# Designing a nanobody against a CBS domain-containing protein

This site on a CBS domain-containing protein poses a mixed chemical problem. An acidic helix lies beside strands with exposed backbone and hydrophobic side chains, next to a loop carrying both kinds of charge. A binder has to cover the greasy parts while accommodating the polar groups around them. Every structure and binding outcome here is a computational prediction, not a measurement.

Target sequence: MLLVRHIMKKNVLVLTEDATVKDTLDLMLENYAGSVVIVDKETGRKPIGIVTERDILSKIVNLRKPLETPIKEIMSSPVITISPDEPVEKAAELMTEKKIKKLPVVENGELVGIITLTDIVASGVKLEEAVLRELARWFPIRKRQLMGG

Starting nanobody: QVQLVESGGGLVQTGDSLRLSCAASGRTVSITAMGWFRQAPGKERELVAAIYWNDGRTYYADFAKGRFTISRDNAKNMLYLRMSSLKPEDTAVYYCAARSFFSPDFKESNFQYWGQGTQVTVSS

Modelled complex:
């Protein structure tokens, strides 16, 4: 059985809760990343939220809020996490259920990695038909490529 | 981007102490950990010590335990390495390194930003 720990990435892009939207954007751009995990200020290792490009677009840019806004005001909280000892199928089910593409992986209350929908697909694990259907609906493949475009 | 500049290297005698410094500048708010690596001629670069930036939790390579102390000053964005009881095998170029992402590992590949290095030479 393939576990989350077998396919998770150990390098996780993070910022603390008192970082700004500007800090987050700069980090995303430098690392070509679409999301950042927000961690506690005291240790820097306990995930408390996650912020995506869509969050910034919808909550900051569209509403014309300043880039100096603290990231904790727009992060998804409480953060949804998974144990490294869970089956990969469980990660996929959770992503479908919560409509998210990334899960911080937590062991003993501390961050140990991150698992993404891309990682699960690349692993070749067989998913239940219902899970596959919801993933395809929620995270569509580019239709132009599929339609001969 | 983060820029790192080391200082404090030089020629010393066996048994001496030496303190290395590293100044970080640029987007330092994103730093999650810093560390010191070293590279002797003909060898691979190896970890000496690392420190988590927020709470100061440290990690040391076996050869450094008891002889070397890593520390930081968050307000000044400074990283330090105090080396004592220096031996000829400690002769190397010492590099300051930093990263903007979390990892439970402190391998060379876990660090994005590197200084130019400072030479430490320990004579008999």
């Amino acid at each position: 059985m393939l576990l989350v720990r077998h396919i998770m990435k150990k390098n996780v892009l993070v910022l603390t809760e008192d970082a700004t939207v500007k800090d987050t954007l700069d980090l995303m751009l430098e690392n070509y990343a679409g999301s950042v995990v927000i961690v506690d200020k005291e240790t820097g290792r306990k995930p408390i939220g996650i912020v995506t490009e869509r969050d910034i677009l919808s909550k900051i840019v569209n509403l014309r809020k300043p880039l100096e806004t603290p990231i904790k005001e727009i992060m998804s909280s409480p953060v949804i996490t998974i144990s490294p000892d869970e089956p990969v199928e469980k990660a996929a089910e959770l992503m479908t259920e919560k409509k998210i593409k990334k899960l911080p992986v937590v062991e003993n209350g501390e961050l140990v990695g991150i698992i993404t929908l891309t990682d699960i697909v690349a692993s070749g694990v067989k998913l239940e038909e219902a899970v596959l259907r919801e993933l395809a609906r929620w995270f569509p493949i580019r239709k132009r490529q599929l339609m001969g475009g | 981007q983060v820029q790192l500049v080391e200082s404090g290297g030089g020629l010393v005698q066996t048994g001496d102490s030496l303190r290395l410094s590293c100044a970080a500048s640029g987007r330092t708010v994103s730093i999650t950990a810093m560390g010191w690596f070293r590279q002797a001629p003909g060898k691979e670069r190896e970890l000496v010590a690392a420190i988590y930036w927020n709470d100061g939790r440290t990690y040391y390579a076996d050869f450094a335990k008891g002889r070397f102390t890593i520390s930081r000053d968050n307000a000044k964005n400074m990283l330090y390495l105090r080396m004592s009881s220096l031996k000829p095998e400690d002769t190397a170029v010492y590099y300051c390194a930093a990263r903007s992402f979390f990892s439970p590992d402190f391998k060379e590949s876990n660090f994005q930003y590197w200084g130019q290095g400072t030479q430490v030479t320990v004579s008999s």

Numbering is sequential along each chain, not an antibody scheme. Substitutions are always in the binder, and the residues they contact belong to the target. Each step modifies the template, the best design so far, and is compared with it. Only a predicted gain replaces the template.

## Step 1: S30L, N54D, R57P

S to L at position 30 changes a CDR1 residue that grazes target L15 and L27. In CDR2, N to D at position 54 replaces a hydrogen-bond partner of the target K41 backbone, and R to P at position 57 removes a salt bridge to target E110.

The calculation strongly disfavors the combination, and no reliable pose emerges. Added negative charge or proline's backbone constraint could disturb CDR2, but neither is tested alone.

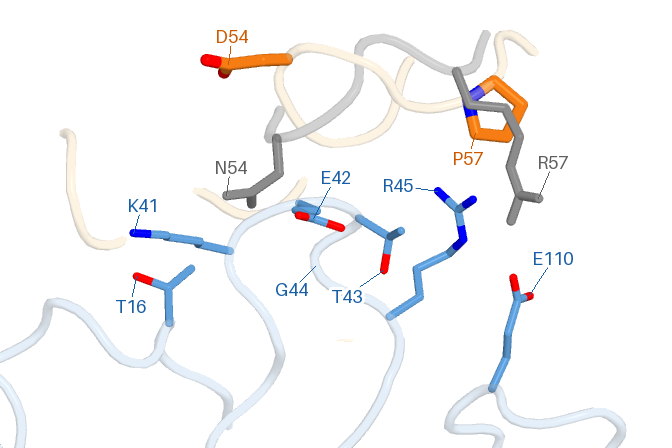
N54D and R57P near target K41, T43, R45 and E110, with old side chains gray, new ones orange and target residues blue. Throughout, dashed lines are the polar contacts of just the one model drawn; the discussion ignores those that don't recur across predictions.

## Step 2: F101L, F102Y, P104S

In CDR3, F to L at position 101 alters packing on target N11 and L13. F to Y at position 102 changes a residue that pairs backbones with V12 and rests on V14, R45 and L111. P to S at position 104 replaces a contact with K10.

Predicted binding hardly changes. Leucine keeps its partners and tyrosine adds a hydrogen bond to the L111 backbone, but serine leaves K10 and several polar contacts lapse elsewhere. These effects may cancel.

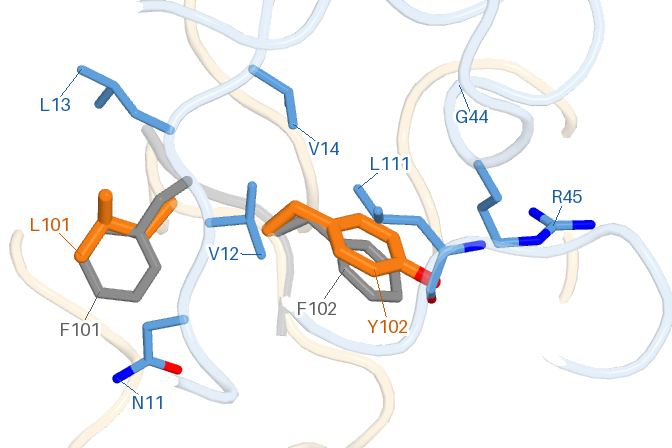
F102Y and F101L with target N11, V12, L13, V14 and L111.

## Step 3: N54L, F102T, Y113H

N to L at position 54 removes the side chain bonded to target K41, and F to T at position 102 shrinks the one on V14, R45 and L111. Y to H at position 113, in CDR3, replaces a hydrogen-bond partner of E30.

The calculation has no preference. Leucine lies against K41 and T43, histidine finds no lasting partner, and threonine keeps the V12 backbone bond, V14 and L111. An aromatic ring at position 102 seems dispensable.

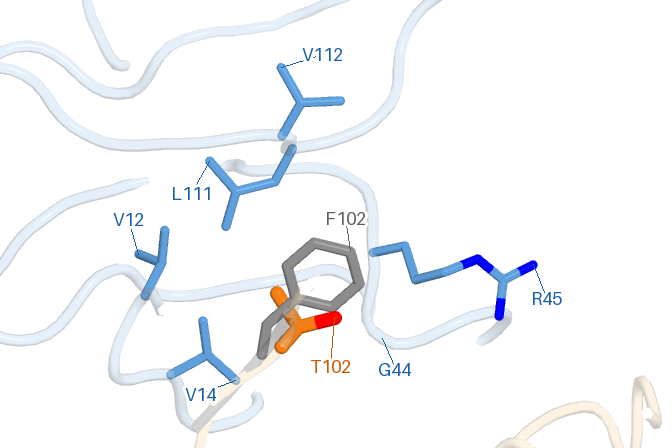
F102T beside target V12, V14, R45 and L111.

## Step 4: F102R

R replaces F at position 102, where the ring lies on target V14, R45 and L111.

This variant is expected to be a weaker binder. Arginine keeps those contacts and adds an E110 salt bridge and an L111 backbone hydrogen bond, but sits close to positive R45. Repulsion and a charge in hydrophobic surroundings probably outweigh the additions.

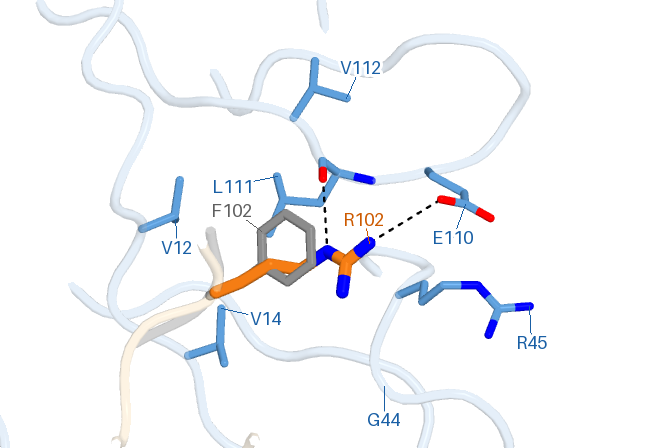
F102R among target V14, R45, E110 and L111.

## Step 5: R57K

R to K at position 57 changes a residue that bridges to target E110 while pressing against like-charged R45.

The substitution is predicted to stabilize the complex and enters the template. Lysine stays near R45 but loses both the packing and the salt bridge. Less crowding between positive groups may be worth more than that bridge.

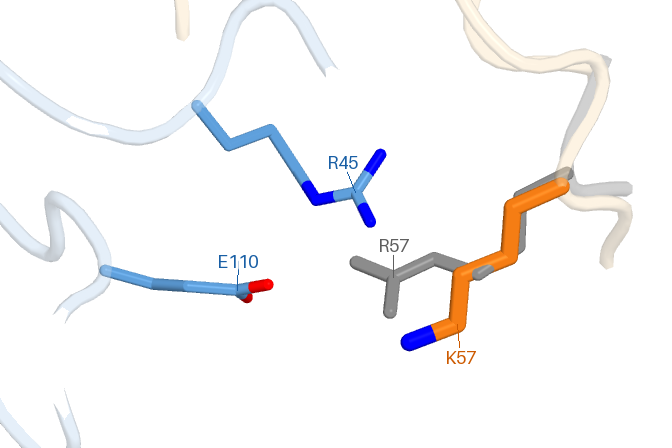
R57K with target R45 and E110.

## Step 6: V29I

V to I at position 29 enlarges a CDR1 side chain resting on target D23.

Expected binding is about the same, so valine stays. Isoleucine also reaches A19, apparently too small an addition to matter here.

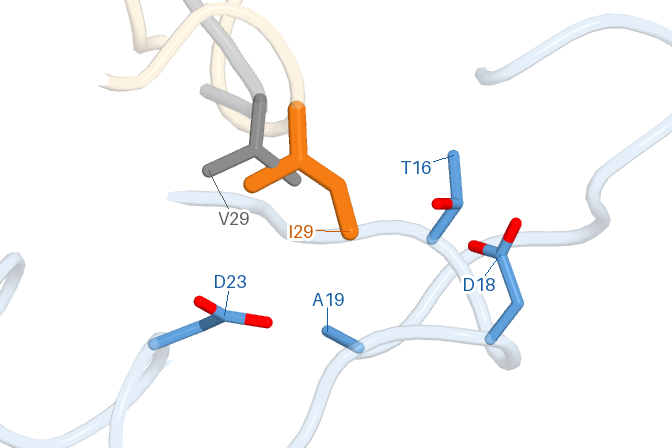
V29I near target A19 and D23.

## Step 7: S30V, D55Y, S103N

S to V at position 30 changes the residue grazing target L15 and L27. D to Y at position 55, in CDR2, removes a salt bridge to R45, and S to N at position 103 alters a hydrogen-bond partner of N11.

A large predicted loss follows. Valine meets L15, and asparagine holds N11 and touches K10. Tyrosine lies on T43 and R45, while binder N54 loses its hold on the target loop. The missing charge pair and disturbed CDR2 are plausible causes, though not isolated.

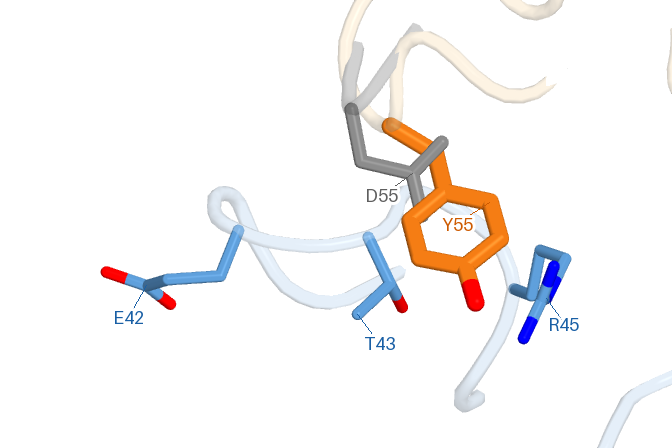
D55Y beside target E42, T43 and R45.

## Step 8: R27N

R to N at position 27 shortens a CDR1 residue that, in this template, rests on target D26.

The calculation is indifferent, and arginine stays. Asparagine only brushes E30, suggesting that this helix contact contributes little.

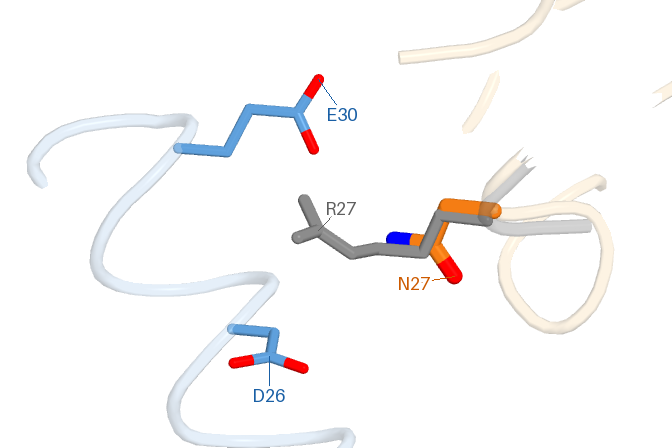
R27N near target D26 and E30.

## Step 9: F102L

F to L at position 102 puts a smaller, branched side chain where the ring covers target V14, R45 and L111.

The calculation favors leucine, which joins the template. It keeps those contacts and the V12 backbone bond. Binder F101 gains V12, while binder P104 and D105 let go of K10. The contacts alone do not explain the gain, but leucine may fit the patch better.

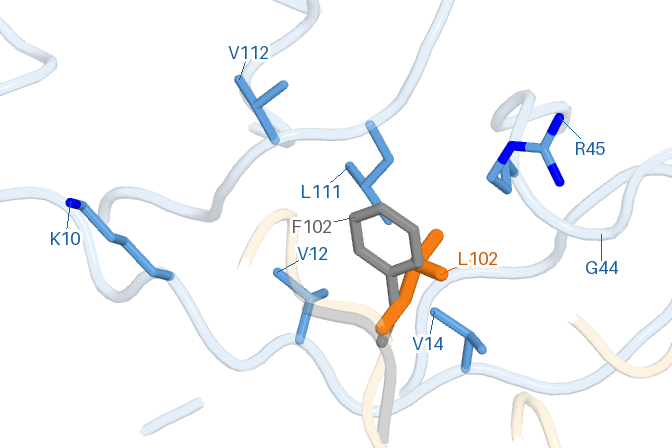
F102L with target V12, V14, R45 and L111.

## Step 10: V29I, S100P, L102W, Y113H

V to I at position 29 changes the contact with target D23, and S to P at position 100 replaces a CDR3 residue skimming V12, L13, V14 and L27. L to W at position 102 adds bulk over V14, R45 and L111, while Y to H at position 113 replaces the partner of E30.

Together they are predicted to destabilize the complex. Isoleucine adds A19 and tryptophan bonds to the L111 backbone, but proline and histidine make no lasting contact, and binder Q112 loses N31. A distorted CDR3 is one possible explanation.

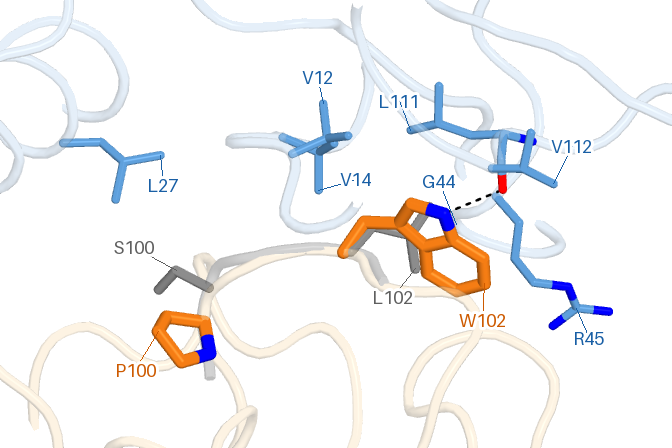
L102W and S100P near target V12, V14, L27 and L111.

## Step 11: R27P, D55N, L102F, Y113D

R to P at position 27 and D to N at position 55 remove salt bridges to target E30 and R45, respectively. L to F at position 102 restores the ring over V14, and Y to D at position 113 puts an acid in place of E30's hydrogen-bond partner.

The result is expected to be a far weaker binder, with no trustworthy pose. Lost charge pairs and repulsion from E30 could both contribute.

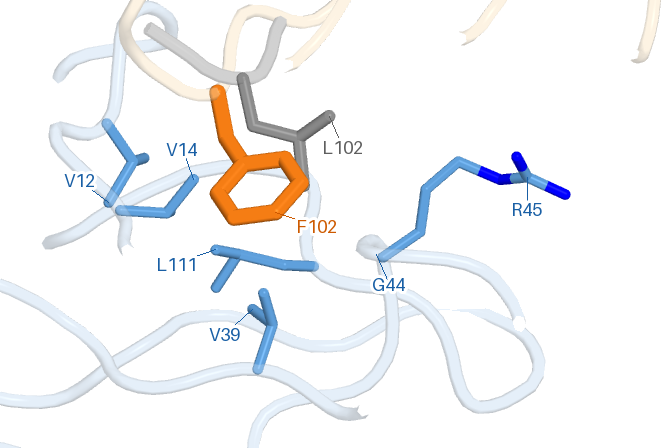
L102F, with the variant laid onto the earlier design's pose, near target V14, R45 and L111.

## Step 12: T32V, S103N, N110L

T to V at position 32 changes a CDR1 residue just reaching target V14. S to N at position 103 and N to L at position 110 replace two CDR3 hydrogen-bond partners of N11.

This is a predicted gain, and all three carry forward. Valine packs on V14, asparagine keeps a bond to N11, and leucine only grazes it. Replacing a hydroxyl with a methyl beside hydrophobic V14 plausibly helps, though the credit cannot be divided.

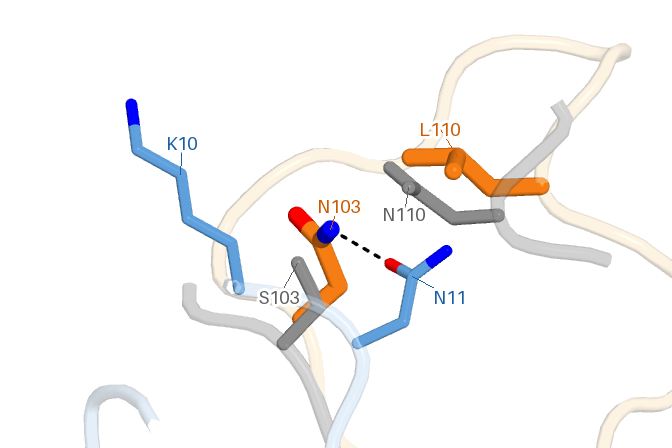
S103N and N110L with target K10 and N11.

## Step 13: N54S

N to S at position 54 shortens the residue that bonds to the target K41 backbone and touches T43 and G44.

Predicted binding holds level, and asparagine stays. Serine retains only T43, so the K41 bond appears expendable.

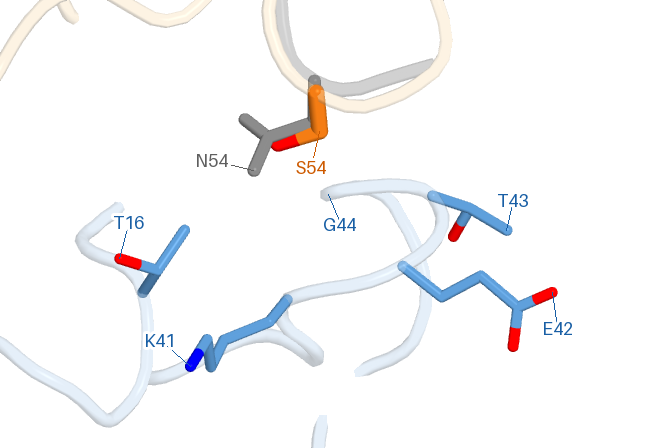
N54S beside target K41, T43 and G44.

## Step 14: R27N, D55L, S100N, L102F

R to N at position 27 removes salt bridges to target D26 and E30, and D to L at position 55 removes the one to R45. S to N at position 100 enlarges a residue skimming L13, V14 and L27, while L to F at position 102 returns the ring to V14, R45 and L111.

The set is predicted to destabilize the complex severely, leaving the pose uncertain. As in steps 7 and 11, a large loss accompanies removal of binder D55, always alongside other substitutions.

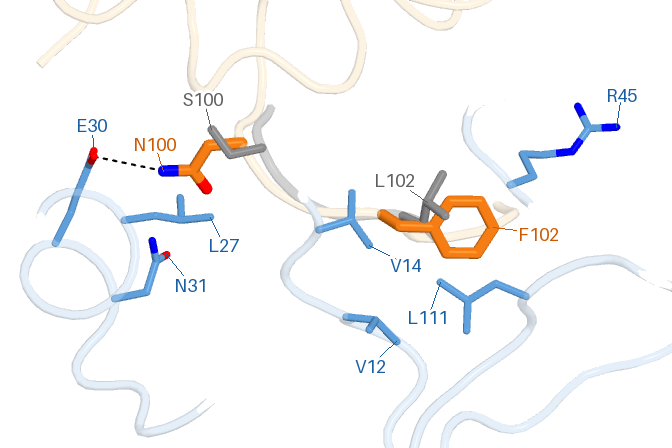
L102F and S100N near target V12, V14, L27 and R45.

## Step 15: V32S, L102Y, N103S

V to S at position 32 and L to Y at position 102 change two residues packed on target V14. N to S at position 103 shortens the partner of N11.

The calculation disfavors this variant. Tyrosine keeps leucine's contacts, but the serines barely reach their partners. Looser cover of V14 and the lost N11 bond may both matter.

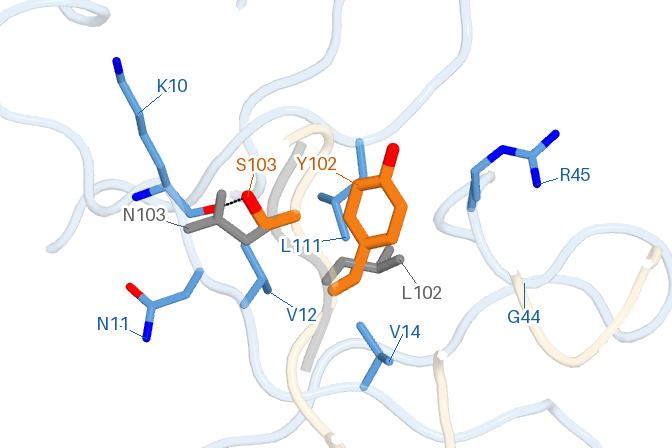
L102Y and N103S with target N11, V12, V14 and L111.

## Step 16: N103V

N to V at position 103 replaces the amide bonded to target N11 with a nonpolar group.

The outcome is a predicted loss. Valine lies against K10 and N11 but cannot hydrogen-bond through its side chain, which likely explains the result. Binder R27 also loses its D26 salt bridge.

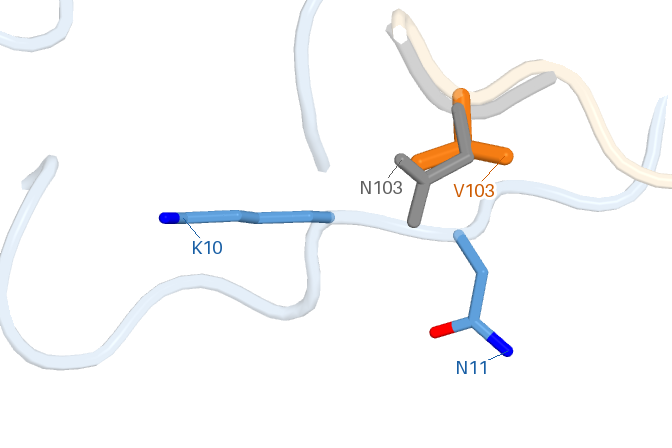
N103V beside target K10 and N11.

## Step 17: V29I, N54S, P104L, S109E

V to I at position 29 changes the contact with target D23, and N to S at position 54 replaces the partner of K41. P to L at position 104 and S to E at position 109 alter CDR3 residues with no persistent contacts.

The combination is expected to be a stronger binder and becomes the template. Isoleucine adds A19, serine keeps T43, and glutamate stays unengaged. Leucine reaches V112, and binder N103 gains a bond to the K10 backbone. Since the first two substitutions were neutral alone, the CDR3 changes are the likelier source.

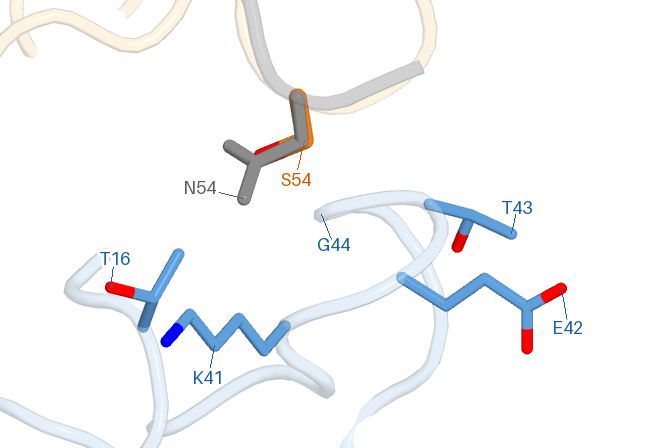
N54S near target K41, T43 and G44.

## What the predictions favor

The best design combines the substitutions from steps 5, 9, 12 and 17. It is predicted to bind far more strongly than the start, with a confidently modelled interface.

Final nanobody: QVQLVESGGGLVQTGDSLRLSCAASGRTISIVAMGWFRQAPGKERELVAAIYWSDGKTYYADFAKGRFTISRDNAKNMLYLRMSSLKPEDTAVYYCAARSFLNLDFKEELFQYWGQGTQVTVSS

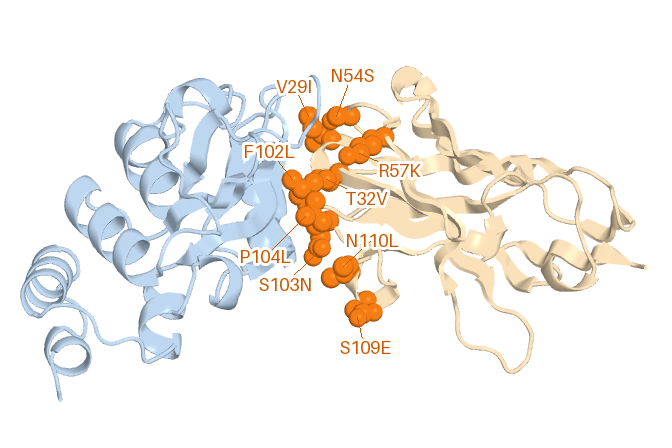
The whole final complex, with the target pale blue, the binder pale orange and side chains that differ from the start as orange spheres.

CDR3 carries the core of the modelled interface, pairing its backbone with target V12 and V14 through positions 102 and 100. The predictions favor leucine over phenylalanine at position 102, and a hydrogen-bonding side chain such as asparagine at position 103, facing N11. Hydrophobic residues at position 32, against V14, and position 104, against V112, are supported only within combinations.

Around this core, an acid at position 55 for target R45 looks worth keeping, although it is never tested alone, and lysine is preferred to arginine at position 57. Position 27 tolerates asparagine, position 29 takes valine or isoleucine, and position 54 accepts serine.

The calculations argue against arginine at position 102 and valine at position 103. New prolines in the binding loops appear only in disfavored combinations and warrant caution. On this target, fit and charge surroundings seem to matter more than extra contacts.